# Mutating an antibody Fv against lysozyme

Target, lysozyme (residues unprefixed): MDEDNEAQLVVELRVDEGVRYTPYRDTKGFLTVGAGHNLDASPLPDGWTYPLTDDLVNVLLESDLQNVFDDLDNALPWWRGMDDVRQRVICNMCFNLGLTKLLGFRNTLTAMRQGRYADAATGMLASAWASQVGARAARLANMMKNGV

Starting Fv (heavy chain H:, light chain L:, each numbered sequentially): VH: QVQLVESGGGVVRPGRSLRLSCAASGFTVENIEANWVRQAPGKGLEWVAYINTFFDITYYRDSVKGRFTISRDDSKNTLYLQMNSLRTEDTAVYYCARIADEEDEDYYPPLGMDVWGLGTTVTVSS VL: DIVMTQSPLSLSVTPGEPASISCRSSQSLVERDGSTDLDWYLQKPGHSPQLLIYLVSNRASGVPDRFSGSGSGTEYTLKISRVEAEDVGVYYCMQSRLSNKTFGQGTKLEIK

Here is the predicted structure of the unmutated complex.
Amino acid sequence: MDEDNEAQLVVELRVDEGVRYTPYRDTKGFLTVGAGHNLDASPLPDGWTYPLTDDLVNVLLESDLQNVFDDLDNALPWWRGMDDVRQRVICNMCFNLGLTKLLGFRNTLTAMRQGRYADAATGMLASAWASQVGARAARLANMMKNGV
Amino acid sequence: QVQLVESGGGVVRPGRSLRLSCAASGFTVENIEANWVRQAPGKGLEWVAYINTFFDITYYRDSVKGRFTISRDDSKNTLYLQMNSLRTEDTAVYYCARIADEEDEDYYPPLGMDVWGLGTTVTVSS
Amino acid sequence: DIVMTQSPLSLSVTPGEPASISCRSSQSLVERDGSTDLDWYLQKPGHSPQLLIYLVSNRASGVPDRFSGSGSGTEYTLKISRVEAEDVGVYYCMQSRLSNKTFGQGTKLEIK
Repeated sequence: MDEDNEAQLVVELRVDEGVRYTPYRDTKGFLTVGAGHNLDASPLPDGWTYPLTDDLVNVLLESDLQNVFDDLDNALPWWRGMDDVRQRVICNMCFNLGLTKLLGFRNTLTAMRQGRYADAATGMLASAWASQVGARAARLANMMKNGV
Repeated sequence: QVQLVESGGGVVRPGRSLRLSCAASGFTVENIEANWVRQAPGKGLEWVAYINTFFDITYYRDSVKGRFTISRDDSKNTLYLQMNSLRTEDTAVYYCARIADEEDEDYYPPLGMDVWGLGTTVTVSS
Repeated sequence: DIVMTQSPLSLSVTPGEPASISCRSSQSLVERDGSTDLDWYLQKPGHSPQLLIYLVSNRASGVPDRFSGSGSGTEYTLKISRVEAEDVGVYYCMQSRLSNKTFGQGTKLEIK
């Protein structure tokens, strides 16, 4: 993913995940900070103090995104061949779901791989995931369908 | 009717190899997720390995990484577990189990392991 | 690894009475998408395991409605509203949140 596209993804994920500058336990019990950063899985670097700055929130988010890129490169290497917008969609989905659950979207991912983006958007909206995340899924499906 | 049948278990000495088979009927192994799960005598269930055949992704429990390998033969509609460098602690009944899906729909989130085989017994003893 | 701890490890129940089995995880099983990858399995004596409950509270096909699952975060419960003789066996919770999947130790249910 090129640098400008990654910067746009960071903006979108900050909105979708919300941003917190001090640790909290979300309703799911995760110790969390920044834009959805799981402190139980990935402790902060030594010397960091709260509240975090926006720059440090972005550092954490970009580090977490590198794990998403590594996962997608390993499992779905064709993902980098999509346009910038659709790259952001699949990364956002993987960030939200994790790789294992994303791989359950077999028909949807097949449609993406084949460039059948309207069919992929339909698959996204038909999922239980869409019911759980609501407007996030609707926006991402529109981006998948329309490329904007 | 969907079915899984394991075979290839036996008695072997430590350090030897076995290949387990998991033959599927009523669905194809080309587009599935499955686990191998084992149960030592008198013990509980233990996950061993996972395969997603659609994307060719595998995961292994740490104690078997580098020794066990999942593979498939789509022409025989069969999954395999190649077990090398067997140890006495690998002694167990080995099950293969399919993770549920909706063939014509995406199945997010995963629906659990809905089809299990009857198991095949592996005994590793000196 | 996520450690799954079941309680009790064994219970004896009079037919028709309720039973409750708990499962505690060493870390939250709730994903970013709100889903919770916690399943329950029953292994009847001499049989392969069978799926009872997936995603905390969804009954698998053919599972009677006397079985129910609940919980969130790190604590989960399987309840049987009225135990029947066919419910005898060992119950396992399992997490699939991580690629390295883990089962609880099992809870043996017997009839008094």

All structures and outcomes here were computed, so each verdict reflects a prediction rather than a measurement.

## H:p.Ile32Leu + L:p.Arg97Asn + L:p.Asn100Ser

H:Ile32 in CDR-H1 grazed lysozyme's Arg106. In CDR-L3, L:Arg97 rested against Phe30, while L:Asn100 had no lasting contact.

The candidate was predicted to bind more tightly and became the working design. None of the new residues engaged the target, but L:Ser28 and L:Val30 reached Asp40, and L:Leu98 met Leu99, suggesting an indirect benefit.

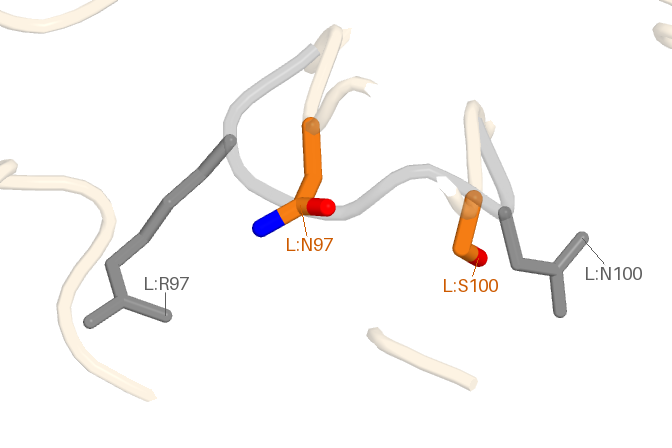
L:p.Arg97Asn + L:p.Asn100Ser, with old side chains (gray) overlaid on the new pose (orange) and no target residue (otherwise blue) near enough to draw. The close-ups each come from a single predicted structure, whose polar contacts are dashed; the text goes by what most predictions agree on, which may be fewer bonds.

## H:p.Phe55Glu

H:Phe55 in CDR-H2 lay against Leu76, Leu103, Arg106 and Leu109.

Glutamate was predicted to be very harmful and was dropped. The complex could not be modelled reliably, plausibly because a charge is costly to bury among leucines.

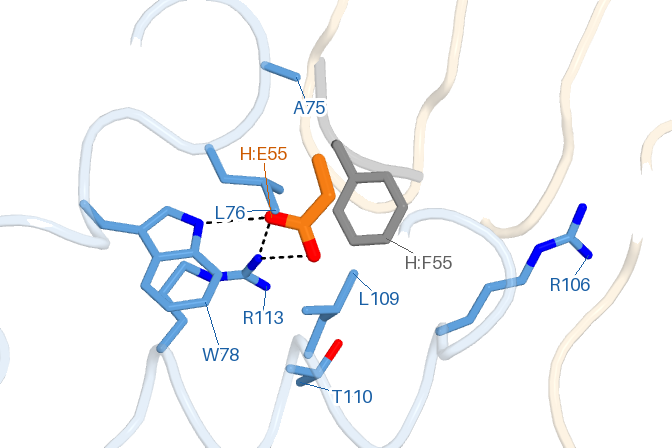
H:p.Phe55Glu beside lysozyme's Leu76, Arg106 and Leu109.

## L:p.Asp33Gly

L:Asp33 in CDR-L1 touched Leu97 and formed a salt bridge with Lys101.

Glycine was predicted to boost binding and was kept. Its backbone hydrogen-bonded to Lys101, while new salt bridges joined H:Glu33 to Arg106 and L:Arg32 to Asp64. Glycine's flexibility may have let the loop settle more favorably.

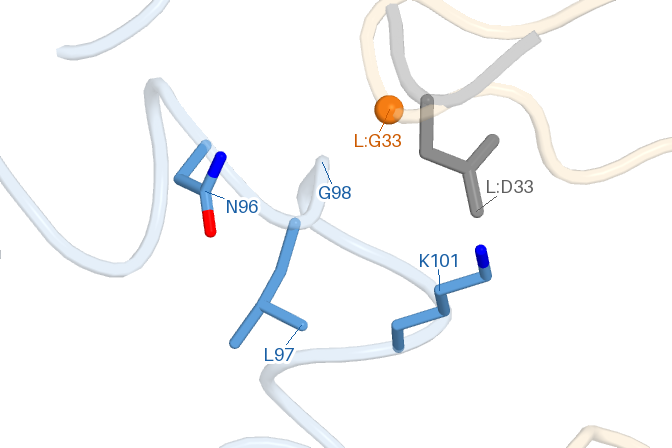
L:p.Asp33Gly near lysozyme's Leu97 and Lys101.

## H:p.Tyr107His + L:p.Gly34Arg

H:Tyr107 in CDR-H3 contacted Leu97, Lys101, Phe105 and Ala128, and shared a backbone hydrogen bond with Gly104. L:Gly34 in CDR-L1 skimmed Phe30, Asn38 and Lys101.

The pair was predicted to diminish binding sharply and was discarded. No dependable pose emerged. A smaller, more polar ring or a bulky positive charge near Lys101 could have been responsible.

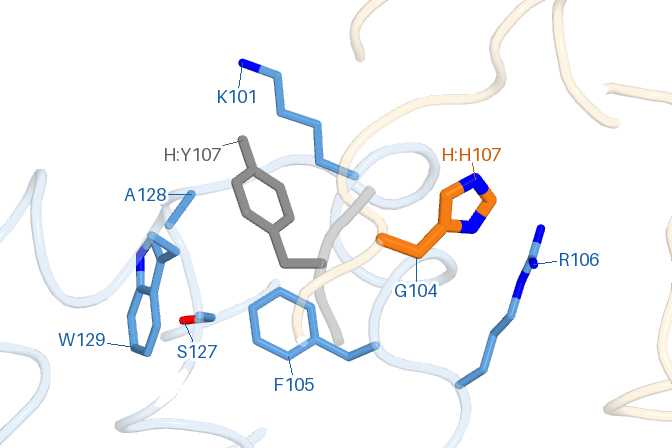
H:p.Tyr107His, overlaid on the earlier pose, with lysozyme's Lys101, Gly104 and Phe105.

## H:p.Asp101Glu + H:p.Tyr107Phe + H:p.Pro109Met

Within CDR-H3, H:Asp101 formed a salt bridge with Arg106, H:Tyr107 covered the surface around Phe105, and H:Pro109 had no stable partner.

These mutations were predicted to be helpful and entered the working design. H:Glu101 retained the bridge, H:Phe107 lay against Lys101, Gly104 and Phe105, and H:Met109 reached Lys101. Better nonpolar packing may have outweighed losses that included the H:Glu33 salt bridge, though no mutation was isolated.

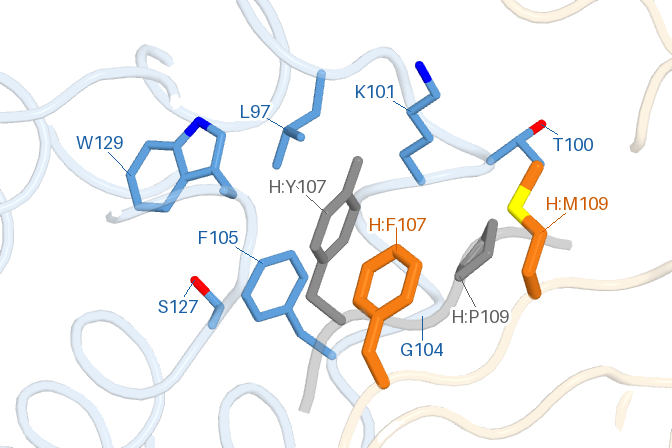
H:p.Tyr107Phe + H:p.Pro109Met near lysozyme's Lys101, Gly104 and Phe105.

## L:p.Leu98Val

L:Leu98 in CDR-L3 leaned on Leu99.

Valine was predicted to be harmless but no better, so the working design kept leucine. The shorter side chain met Thr100 and Leu103 instead, apparently an even trade.

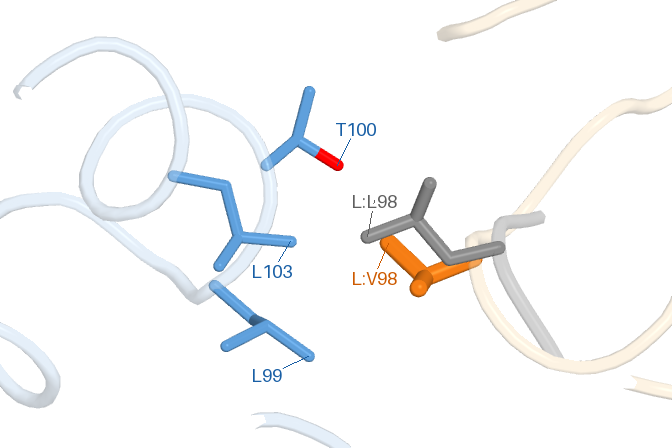
L:p.Leu98Val with lysozyme's Leu99, Thr100 and Leu103.

## H:p.Phe54Val + H:p.Phe107Arg + L:p.Gly34Ala

H:Phe54 in CDR-H2 rested on Arg106, H:Phe107 contacted Lys101, Gly104 and Phe105, and L:Gly34 brushed Phe30 and Asn38.

This candidate was predicted to bind far more weakly and was set aside. Its placement was uncertain. Losing aromatic surface, putting arginine beside Lys101 or restricting the glycine's backbone might each have contributed.

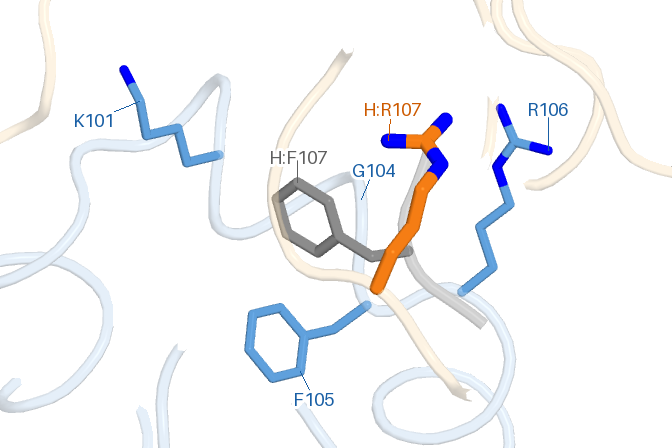
H:p.Phe107Arg beside lysozyme's Lys101, Phe105 and Arg106.

## H:p.Phe54Gln + H:p.Tyr108Gln + L:p.Arg32Leu + L:p.Leu98Ile

H:Phe54 and CDR-H3's H:Tyr108 touched Arg106, the tyrosine also bonding backbone to backbone with Gly104. L:Arg32 in CDR-L1 paired with Asp64 and hydrogen-bonded to Asn38 and the Phe95 backbone. L:Leu98 contacted Leu99.

The combination was predicted to be severely harmful and was not retained. No trustworthy complex was obtained. Leucine cannot reproduce arginine's polar side-chain bonds, a plausible cause, although the other mutations may have shared the blame.

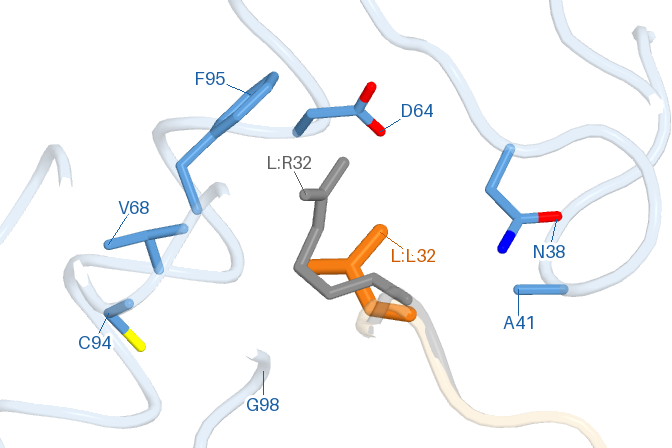
L:p.Arg32Leu among lysozyme's Asn38, Asp64 and Phe95.

## L:p.Asp37Leu

L:Asp37 in CDR-L1 had originally paired with Lys101, but by now only grazed Thr100.

Leucine was predicted to boost binding and was carried forward. It settled against Thr100, and H:Met109 shifted there from Lys101. A nonpolar side chain probably suited threonine's methyl group better than an acid without its partner did.

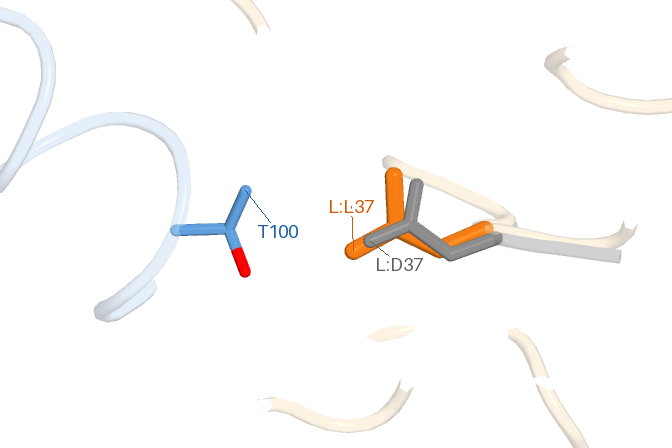
L:p.Asp37Leu next to lysozyme's Thr100.

## H:p.Phe55Ala + H:p.Ile57Leu + H:p.Tyr108Leu

H:Phe55 occupied the leucine patch, its CDR-H2 neighbor H:Ile57 touched Ala75 and Leu103, and H:Tyr108 engaged Gly104 and Arg106.

Predicted to bind more weakly, the candidate was dropped. H:Leu108 preserved the tyrosine's contacts, but H:Ala55 lost the patch and H:Leu57 kept only Ala75. Reduced hydrophobic burial likely outweighed gains such as a salt bridge from H:Asp56 to Arg113.

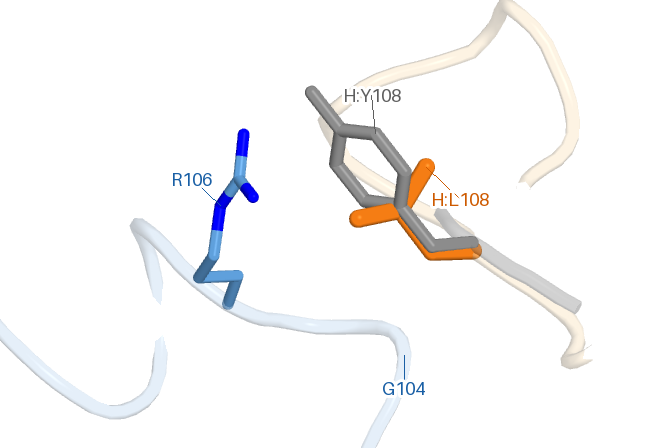
H:p.Tyr108Leu with lysozyme's Gly104 and Arg106.

## H:p.Glu105Met + H:p.Phe107Val + H:p.Tyr108Asp

In CDR-H3, H:Glu105 skimmed Ala126 and Ser127, H:Phe107 lay on Lys101 and Phe105, and H:Tyr108 held Gly104 and Arg106.

The set was predicted to diminish binding, leaving the working design unchanged. H:Val107 disengaged, while H:Met105 and H:Asp108 merely brushed Gly104 and Lys101, respectively. The loop seemed to suffer from losing both its packing and its backbone bond.

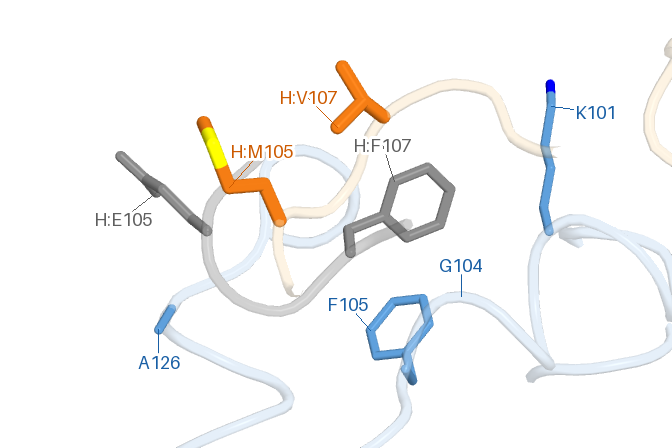
H:p.Glu105Met + H:p.Phe107Val near lysozyme's Lys101, Phe105 and Ala126.

## H:p.Glu33Gln + H:p.Tyr108Glu + L:p.Glu31Leu

H:Glu33 in CDR-H1 lightly touched Arg106, against which H:Tyr108 rested. L:Glu31 in CDR-L1 hydrogen-bonded to Thr100.

The candidate was predicted to bind much more weakly and was rejected. H:Glu108 kept the Gly104 bond and even added a salt bridge to Arg106, which H:Gln33 still grazed. However, L:Leu31 made only glancing contacts, and L:Leu37 left Thr100. Disruption around Thr100 may have dominated, though the contacts did not fully explain so large a drop.

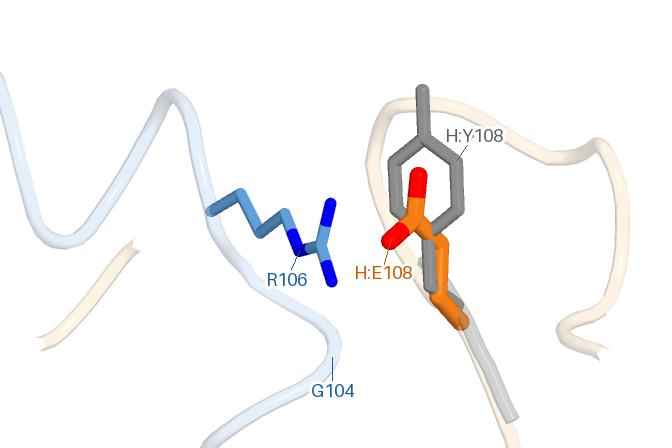
H:p.Tyr108Glu with lysozyme's Gly104 and Arg106.

## H:p.Phe55Leu + L:p.Leu98Val

H:Phe55 contacted Leu76, Leu103, Arg106 and Leu109, while L:Leu98 now touched Leu99 and Leu103.

The pair was predicted to be helpful and was adopted. H:Leu55 held Leu103 and Leu109, L:Val98 added Thr100, and H:Asp56 formed a salt bridge with Arg113. Unlike alanine or glutamate, leucine presumably supplied enough hydrophobic bulk for the patch. Valine's earlier neutrality pointed toward H:Leu55 as the contributor, although the background had since changed.

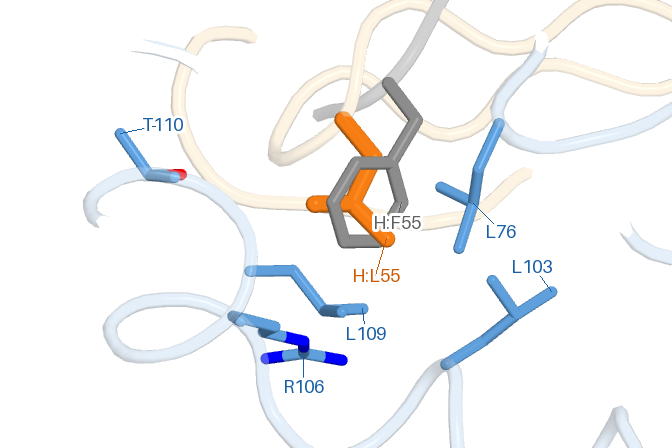
H:p.Phe55Leu among lysozyme's Leu76, Leu103 and Leu109.

## H:p.Asp104Ile + L:p.Gly33Asp

H:Asp104 in CDR-H3 had no persistent contact, and the L:Gly33 backbone bonded to Lys101.

These mutations were predicted to be harmful and were left out. H:Ile104 remained unengaged, while L:Asp33 recovered its salt bridge with Lys101. The result fitted the earlier preference for glycine, perhaps for its flexibility, though a cost from isoleucine could not be excluded.

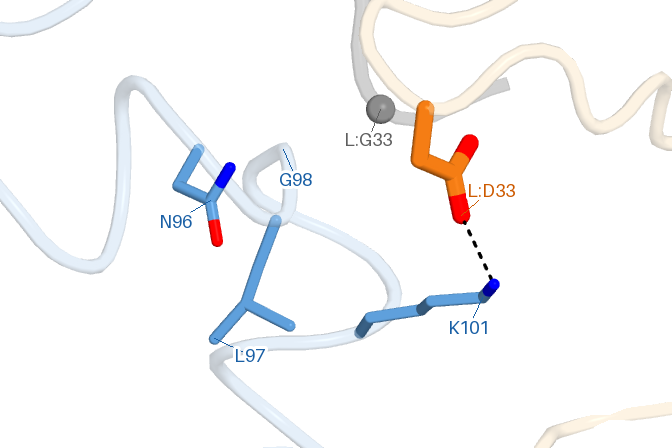
L:p.Gly33Asp near lysozyme's Leu97 and Lys101.

## H:p.Asn52His + L:p.Ser35Leu + L:p.Val56Ala + L:p.Asn97Arg

L:Ser35 in CDR-L1 brushed Lys101. H:Asn52 in CDR-H2, L:Val56 in CDR-L2 and L:Asn97 in CDR-L3 lacked stable target partners.

The candidate was predicted to bind more tightly and became the working design. H:His52 met Arg106 and L:Leu35 lay against Thr100 and Lys101, whereas L:Ala56 and L:Arg97 stayed unengaged. H:Asn31 also gained a hydrogen bond to Arg106. Fuller coverage of these sites was a likely reason, but no mutation could be credited alone.

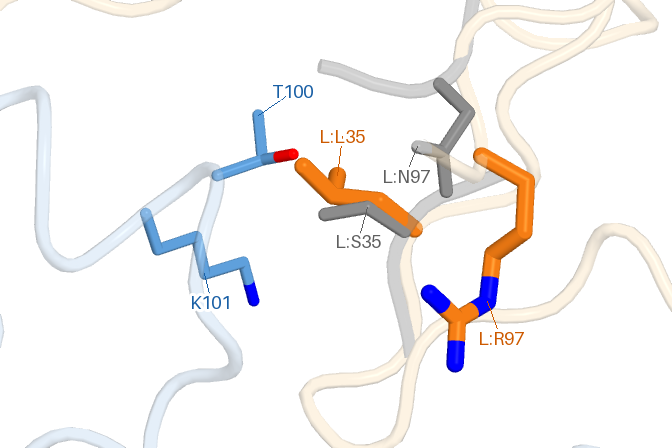
L:p.Ser35Leu + L:p.Asn97Arg with lysozyme's Thr100 and Lys101.

## The resulting design

That last candidate was the best overall, predicted to bind far more tightly than the starting Fv, with a confidently modelled interface.

Its sequence: VH: QVQLVESGGGVVRPGRSLRLSCAASGFTVENLEANWVRQAPGKGLEWVAYIHTFLDITYYRDSVKGRFTISRDDSKNTLYLQMNSLRTEDTAVYYCARIAEEEDEDFYMPLGMDVWGLGTTVTVSS VL: DIVMTQSPLSLSVTPGEPASISCRSSQSLVERGGLTLLDWYLQKPGHSPQLLIYLASNRASGVPDRFSGSGSGTEYTLKISRVEAEDVGVYYCMQSRVSSKTFGQGTKLEIK

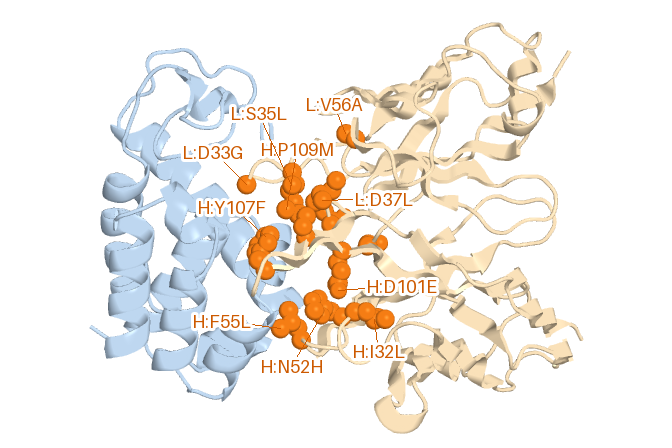
The whole complex, with lysozyme pale blue, the Fv pale orange and side chains that differ from the start as orange spheres.

## What the predictions favored

Around lysozyme's Arg106, the predictions favored acids at H:Glu33 and H:Glu101 together with rings at H:His52, H:Phe54 and H:Tyr108, while H:Asp56 paired with nearby Arg113. The patch around Leu103 suited substantial hydrophobic side chains at H:Leu55 and H:Ile57. CDR-H3 fared best with H:Phe107 against Phe105 and the H:Tyr108 backbone bonded to Gly104.

On the light chain, the favored arrangement combined polar anchors, L:Arg32 at Asp64 and L:Glu31 at Thr100, with a flexible L:Gly33 and nonpolar L:Leu35 and L:Leu37 around Thr100.

The clearest thing to avoid was an acid in the leucine patch. Candidates that put alanine there, removed aromatic rings from CDR-H3, enlarged L:Gly34 or replaced the polar anchors were also predicted to bind more weakly, although those mutations always came with others. An added salt bridge did not guarantee a predicted gain, and seemed worthwhile only when the surrounding fit was preserved.